The target is a branched-chain amino acid ABC transporter from Neisseriaceae, possibly a single domain of it: MSDYQQAQQQLTEMIDYLRTHQSTDCAAAEREDDDLVRLSLQQRILTPNDSTTIERIDQYYKKFFADKQA

The starting binder is a nanobody, numbered sequentially along its chain: DVQLVESGGGLVQAGGSLRLSCAASGFTFSDNIMYWGRQAPGKGREWVSGISADGSETAYASSVKGRFTISRDNAKNTLYLQMNNLKPEDTALYYCARPSSNIVPLDIDEYDHWGQGTQVTVSS

The two are predicted to dock like this:
């Protein structure tokens, strides 16, 4: 799997998580909706030659899921 | 040197409209995604809207969707925010920003350049 393909999969996993784990608290849910919007924009604009952004997506992905493991 | 200069803020009554501009220089504006953010008194910075480098993709915070429109003119190196149906809670210092990479930031402090901002005050 290329670094680009991995980054696209990582974005998809974060988006899917937010869609299936929405908070019942109104303020938290609004923040989660804003995160969905931002992640969806990133997925639409990412290109294979944007290696800096690809690397940063990997960093975000690891941070995103670090607090969610039980 | 990278410079971002906002203008168009002011005092407006609730329900009114303003159009903000952000003049960019010192980098290739058309290669960069751009954001508007805002900071209300006593609060942290809040992401408002983003736009892709060519302007074909836009995104909005839920608090402004349907009321605000982001746009850009790459020939003029200028970013815009049309704000309609303004509410008192929209009162803030509005900044344009260039992220440090073409990534959607998890943290708004990951931008590498912010303008000085333009004040928007909405009275009830």
């Amino acid at each position: 799997m290329s670094d680009y393909q991995q980054a696209q999969q990582q974005l998809t996993e974060m988006i899917d998580y937010l869609r299936t784990h929405q908070s019942t608290d109104c303020a938290a849910a609004e923040r989660e909706d804003d995160d969905l919007v931002r992640l969806s924009l990133q997925q639409r604009i990412l290109t294979p030659n944007d290696s800096t952004t690809i690397e940063r997506i990997d960093q975000y992905y690891k941070k995103f899921f670090a607090d969610k493991q039980a | 040197d990278v410079q971002l200069v906002e203008s168009g803020g002011g005092l407006v009554q609730a329900g009114g409209s303003l159009r903000l501009s952000c003049a960019a220089s010192g980098f290739t504006f058309s290669d960069n995604i751009m954001y508007w953010g805002r900071q209300a008194p006593g609060k942290g910075r809040e992401w408002v809207s983003g736009i892709s480098a060519d302007g074909s993709e836009t995104a909005y915070a839920s608090s402004v969707k349907g009321r605000f429109t982001i746009s850009r003119d790459n020939a003029k190196n200028t970013l815009y925010l049309q704000m309609n149906n303004l509410k008192p809670e929209d009162t803030a210092l509005y900044y344009c920003a260039r992220p440090s990479s073409n990534i959607v930031p998890l943290d708004i402090d990951e931008y590498d350049h912010w303008g000085q901002g333009t004040q928007v005050t909405v009275s009830s």

All structures and binding outcomes here are computed predictions, and none has been measured experimentally.

The first step is Ile103→Tyr/Leu106→Phe, both in the binder's CDR3, and predicted affinity stays about level with the starting design. Tyr103 still lies against target Thr53 and Arg56, trading Gln42 for Ile57. Phe106 keeps the leucine's contact with target Tyr60 and also reaches Arg38 and Leu39. The two rings bring no net benefit, so the start remains the running best.

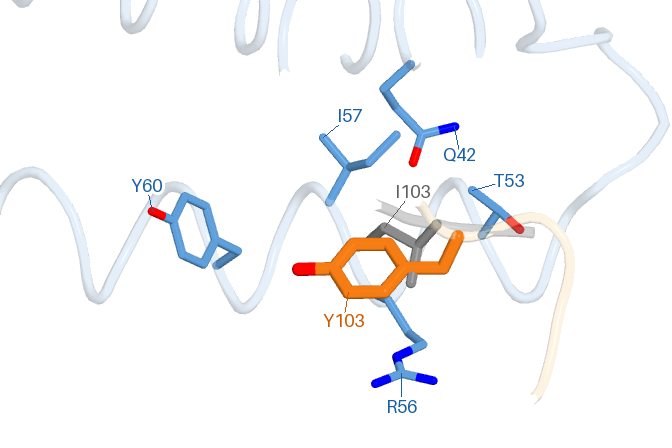
Ile103→Tyr near target Gln42, Thr53, Arg56 and Ile57, with the old side chain gray, the new one orange and target residues blue. Dashes in these pictures mark polar contacts in a single prediction; only those that persist from model to model count as bonds in the text.

With Pro105→Leu/Leu106→Pro, computed affinity improves over the running best. Pro105 only grazes target Arg38, whereas Leu105 makes a backbone hydrogen bond to it and settles among target Leu39, Gln42, Ile57 and Tyr60. The new Pro106 rests against target Asp35 and Arg38, with a backbone hydrogen bond to Tyr60. The swap appears to deliver the leucine to a largely hydrophobic patch, though this step cannot divide the credit. Both changes are carried forward.

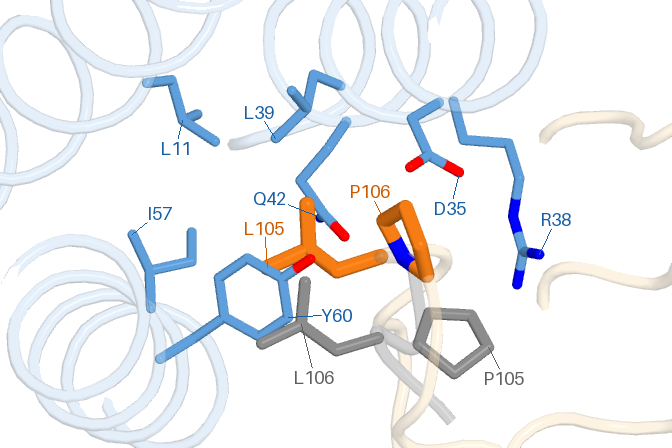
Pro105→Leu/Leu106→Pro with target Asp35, Arg38, Leu39, Gln42, Ile57 and Tyr60.

The Glu57→Trp variant, in CDR2, is predicted to bind less strongly than the running best. The glutamate lies along target Arg44 and Ile45 and forms a salt bridge with the arginine. Tryptophan still touches Arg44 but cannot pair with its charge, and binder Thr58 loses its backbone hydrogen bond to the same residue. These polar losses probably outweigh a few new CDR3 contacts, and Glu57 stays.

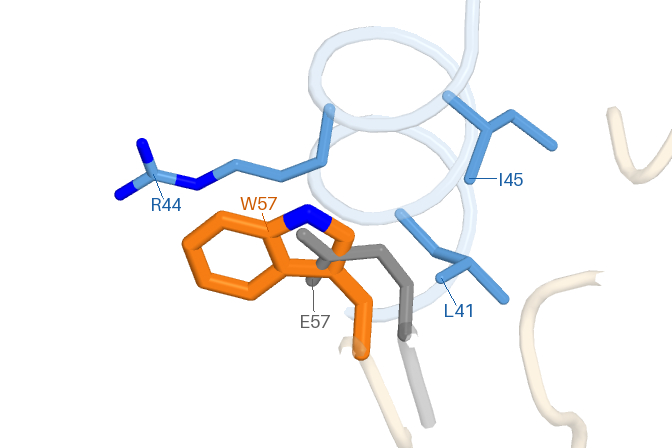
Glu57→Trp beside target Leu41, Arg44 and Ile45.

Following Ile33→Val in CDR1, modelled affinity increases. Valine is one carbon smaller and touches target Ile45 just as isoleucine does. Elsewhere, binder Ile108 picks up target Arg56, while binder Leu105 loses target Ile57. These small shifts do not really explain the gain, but Val33 joins the running best.

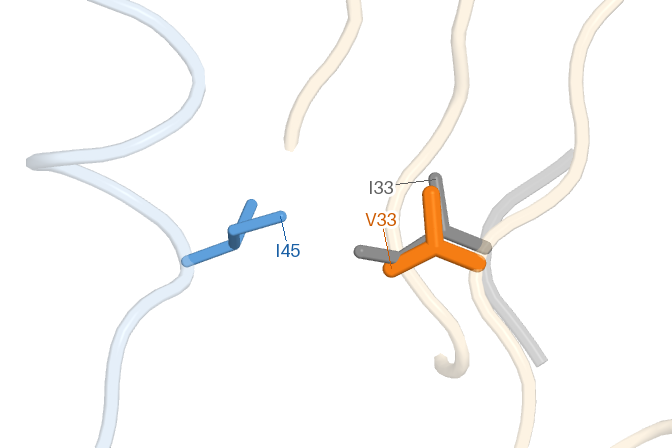
Ile33→Val next to target Ile45.

Back in CDR3, Val104→Phe leaves predicted affinity diminished. Valine fits against target Leu41, Gln42 and Ile45 while its backbone hydrogen bonds to Arg38 and Gln42. Phenylalanine preserves those bonds but gives up the packing against Gln42, and binder Val33 parts from target Ile45. The ring seems too bulky for this spot, and it is dropped.

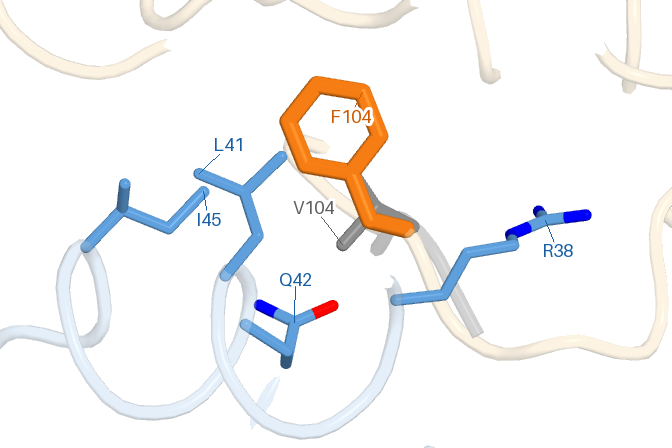
Val104→Phe among target Arg38, Leu41, Gln42 and Ile45.

The Pro106→Leu variant is expected to bind much less strongly. Proline's contacts with target Asp35 and Arg38 and its backbone bond to Tyr60 give way to a backbone bond to Arg38 and a contact with Arg56. Binder Ser101 and Asn102 also lose hydrogen bonds, which suggests that the loop rearranges without the ring to restrain it. Pro106 is kept.

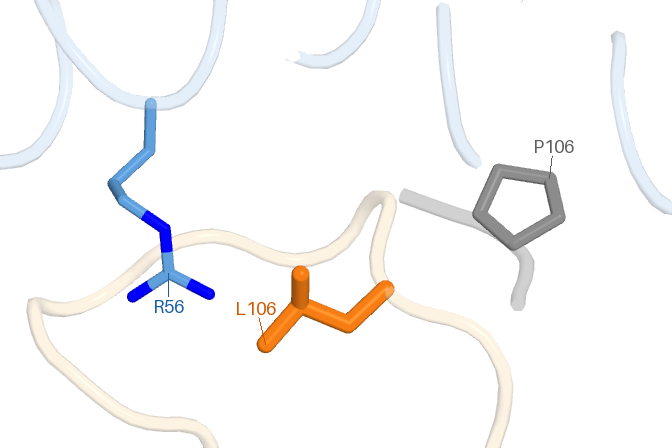
Pro106→Leu near target Arg56, with the old binder laid onto the new pose.

After Leu105→Pro, computed affinity falls sharply against the running best. The backbone bond to target Arg38 survives, but proline makes none of the leucine's contacts with Leu39, Gln42 and Tyr60. Two consecutive prolines may also constrain the loop awkwardly. Undoing either half of the earlier swap is therefore costly in the model, and Leu105 remains.

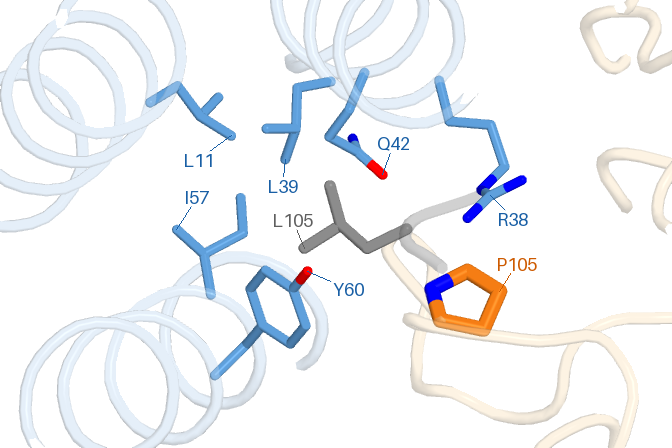
Leu105→Pro with target Arg38, Leu39, Gln42, Ile57 and Tyr60.

For Val104→Tyr, predicted affinity is greatly diminished. Like phenylalanine, tyrosine holds both backbone bonds and touches target Leu41 and Ile45, but no longer lies against Gln42. Binder Ser100 and Ser101 both lose hydrogen bonds to target Arg56. A second aromatic strengthens the case that space is tight, and the hydroxyl may be an added burden beside nonpolar side chains. Val104 stays.

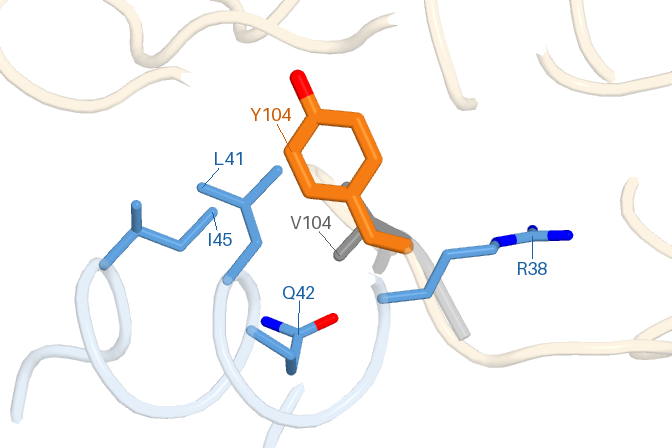
Val104→Tyr among target Arg38, Leu41, Gln42 and Ile45.

The Gly50→Ile/Tyr111→Phe variant is predicted to bind more strongly. In CDR2, Gly50 hardly reaches target Leu41, whereas isoleucine lies against both Leu41 and Arg38, and binder Tyr35 gains a hydrogen bond to that arginine. Position 111, in CDR3, makes no lasting target contact with either ring. Filling the gap at 50 is the likelier cause, although neither change is tested alone. Both enter the running best.

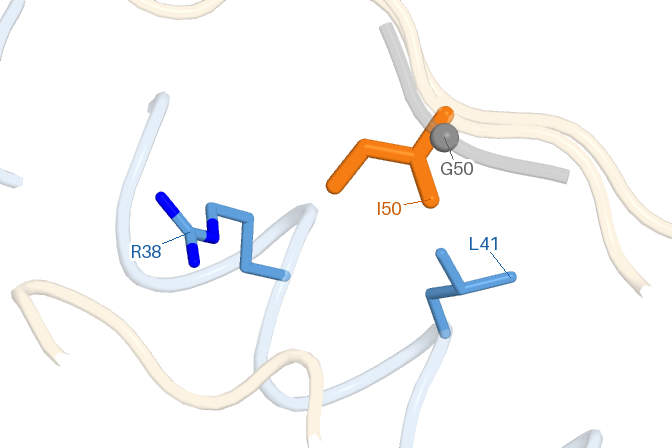
Gly50→Ile beside target Arg38 and Leu41.

Following Val33→Ile, which restores the starting residue, modelled affinity increases. Either side chain now only brushes target Ile45. Farther away, binder Asn102 gains a hydrogen bond to target Asp50 and binder Ile108 a backbone bond to target Arg38, although binder Asp107 comes near the like charge of target Asp35. The local contacts do not explain the reversal, and the preference at 33 may depend on its surroundings, which now include binder Ile50. Ile33 is carried forward.

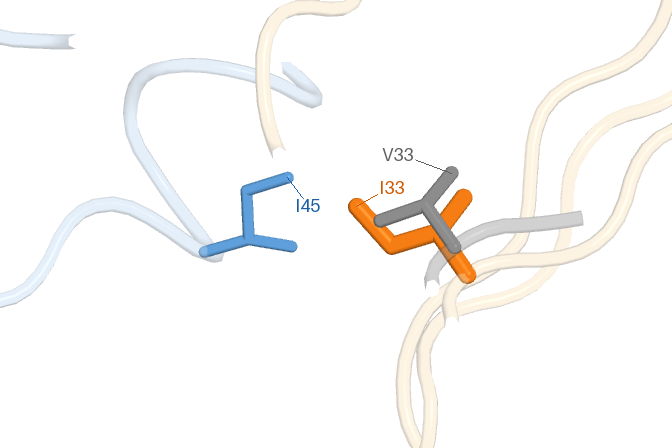
Val33→Ile next to target Ile45.

Leu105→Gly leaves computed affinity far below the running best. Leucine contacts target Gln42, Ile57 and Tyr60 and makes backbone bonds to Arg38 and Gln42, while glycine merely skims Arg38. Removing the side chain probably both uncovers the hydrophobic patch and loosens the backbone, and the change is discarded.

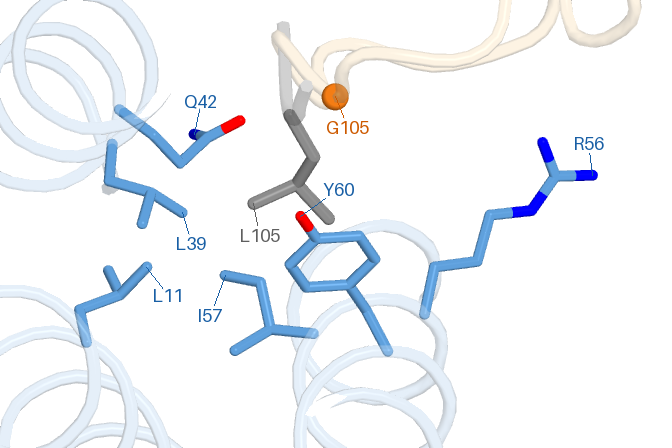
Leu105→Gly with target Leu39, Gln42, Ile57 and Tyr60.

The Ala59→Lys variant, in CDR2, is expected to bind much more weakly. Alanine sits against target Leu41, and lysine extends to Val37 as well. However, binder Glu57 loses target Ile45, and binder Thr58 loses its backbone bond to target Arg44. A long, charged side chain on this nonpolar surface plausibly pushes its neighbours out of place. Ala59 is retained.

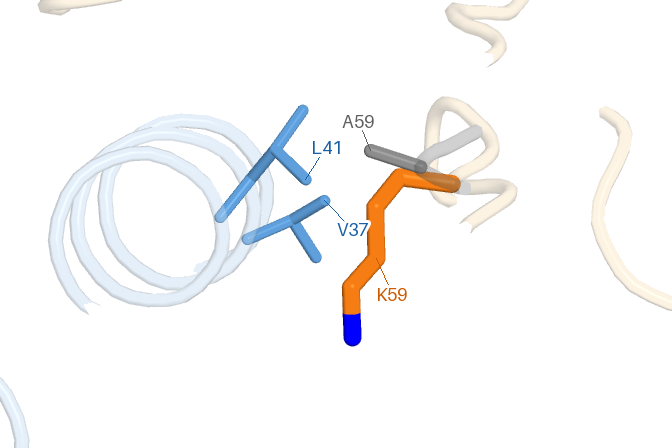
Ala59→Lys beside target Val37 and Leu41.

With Val104→Ile/Pro106→Ala, predicted affinity decreases steeply. Ile104 keeps both backbone bonds, but its packing shifts from target Ile45 to Arg38. Ala106 offers only a backbone bond to target Arg38, where proline nestles against Asp35, Arg38, Leu39 and Tyr60. The loss at 106 looks the more serious, though the isoleucine may contribute, and neither is kept.

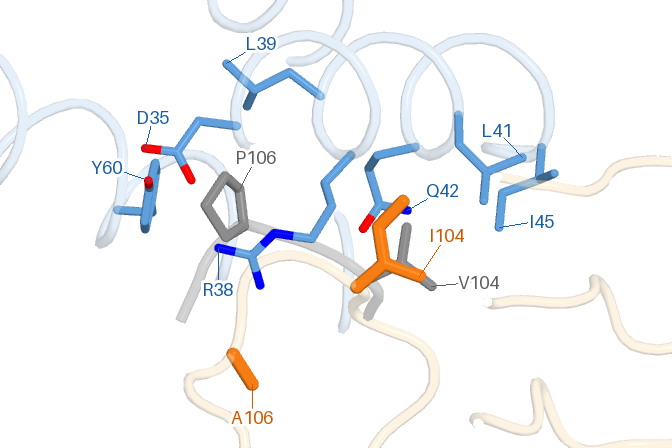
Val104→Ile/Pro106→Ala with target Asp35, Arg38, Leu39, Leu41, Gln42, Ile45 and Tyr60.

For Ile50→Trp/Pro106→Ser, modelled affinity is much diminished versus the running best. Tryptophan touches target Leu41 and Ile45 but leaves Arg38, which also loses its hydrogen bond from binder Tyr35. Serine, like alanine, is left with just a backbone bond to target Arg38. With the proline gone too, this step says little about tryptophan at 50 by itself. Both changes are set aside.

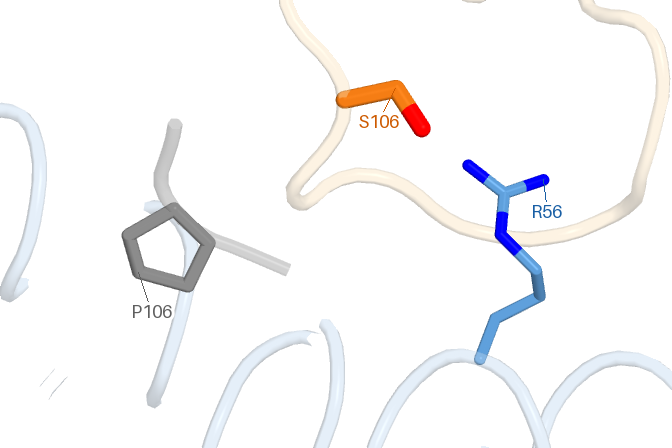
Pro106→Ser near target Arg56, with the old binder superimposed on the new pose.

The Pro106→Val/Asp109→Gln variant is predicted to bind far less strongly. Valine is close to proline in size and also nonpolar, yet it reproduces none of its packing, which points to backbone shape as the issue. Further along CDR3, the neutral Gln109 forfeits the aspartate's salt bridge to target Arg38 and finds no stable partner. Either loss could matter, and the running best is unchanged.

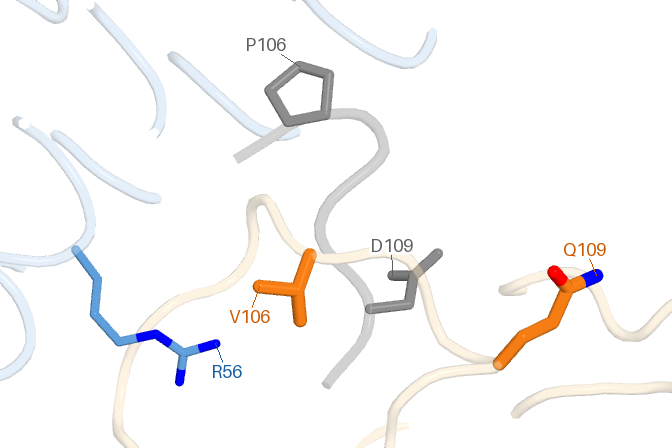
Pro106→Val/Asp109→Gln near target Arg56, with the old binder laid onto the new pose.

Following Ile103→Pro/Pro106→Leu, computed affinity drops heavily. Ile103 leans on target Thr53 and Arg56, whereas Pro103 has no persistent contact, and Leu106 makes only a backbone bond to target Arg38. Binder Asn102 also loses its bonds to target Gln42 and Asp50. A proline earlier in the loop apparently cannot stand in for the one at 106, and the pair is dropped.

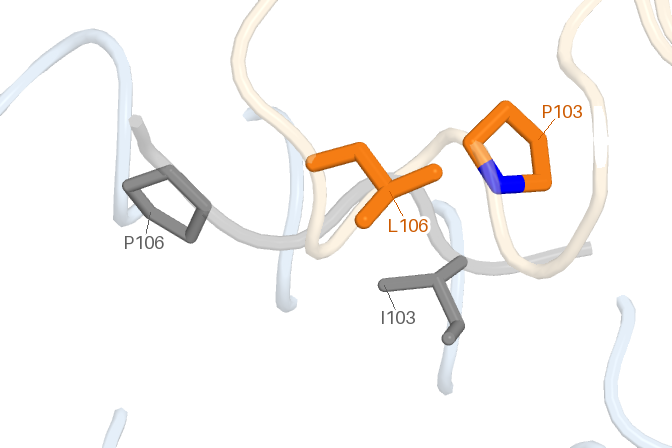
Ile103→Pro/Pro106→Leu, with the old binder superimposed on the new pose.

Pro106→Leu alone, now made in the current running best, again leaves predicted affinity greatly diminished. Leucine once more meets target Arg56 and abandons the proline's seat on Asp35, Arg38, Leu39 and Tyr60. Binder Val104 loses target Ile45, and binder Leu105 loses its backbone bond to target Gln42, so the disturbance seems to spread along the loop. Pro106 stays.

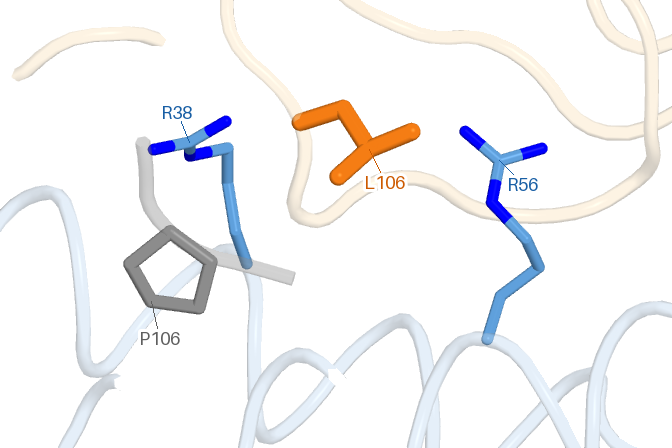
Pro106→Leu near target Arg38 and Arg56, with the old binder laid onto the new pose.

The best design overall carries Gly50→Ile/Pro105→Leu/Leu106→Pro/Tyr111→Phe, with position 33 back at isoleucine, and is predicted to bind far more strongly than the start: DVQLVESGGGLVQAGGSLRLSCAASGFTFSDNIMYWGRQAPGKGREWVSIISADGSETAYASSVKGRFTISRDNAKNTLYLQMNNLKPEDTALYYCARPSSNIVLPDIDEFDHWGQGTQVTVSS

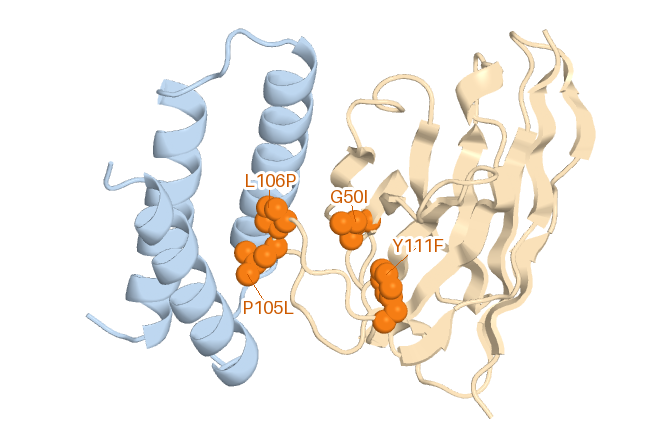
The final complex, with the target pale blue, the binder pale orange and the side chains that differ from the start as orange spheres.

Against this target, the predictions favor a CDR3 built around Val104, Leu105 and Pro106, whose backbone hydrogen bonds to target Arg38, Gln42 and Tyr60. Position 104 suits a compact aliphatic side chain against target Leu41, Gln42 and Ile45. Position 105 needs a hydrophobic one long enough to reach target Ile57 and Tyr60. Position 106 calls for proline, probably as much for the shape it gives the loop as for its own contacts.

Around that core, the favored design covers target Leu41 with an aliphatic residue at binder position 50 and a small one at 59. It also meets the target's arginines with acids, pairing binder Glu57, Asp109 and Glu110 with Arg44, Arg38 and Arg56 respectively, although only Glu57 is tested alone. The choice between valine and isoleucine at 33 appears to depend on context. The predictions argue against aromatic rings at 104, glycine or proline at 105, tryptophan at 57, lysine at 59, and giving up Pro106 once Leu105 is in place.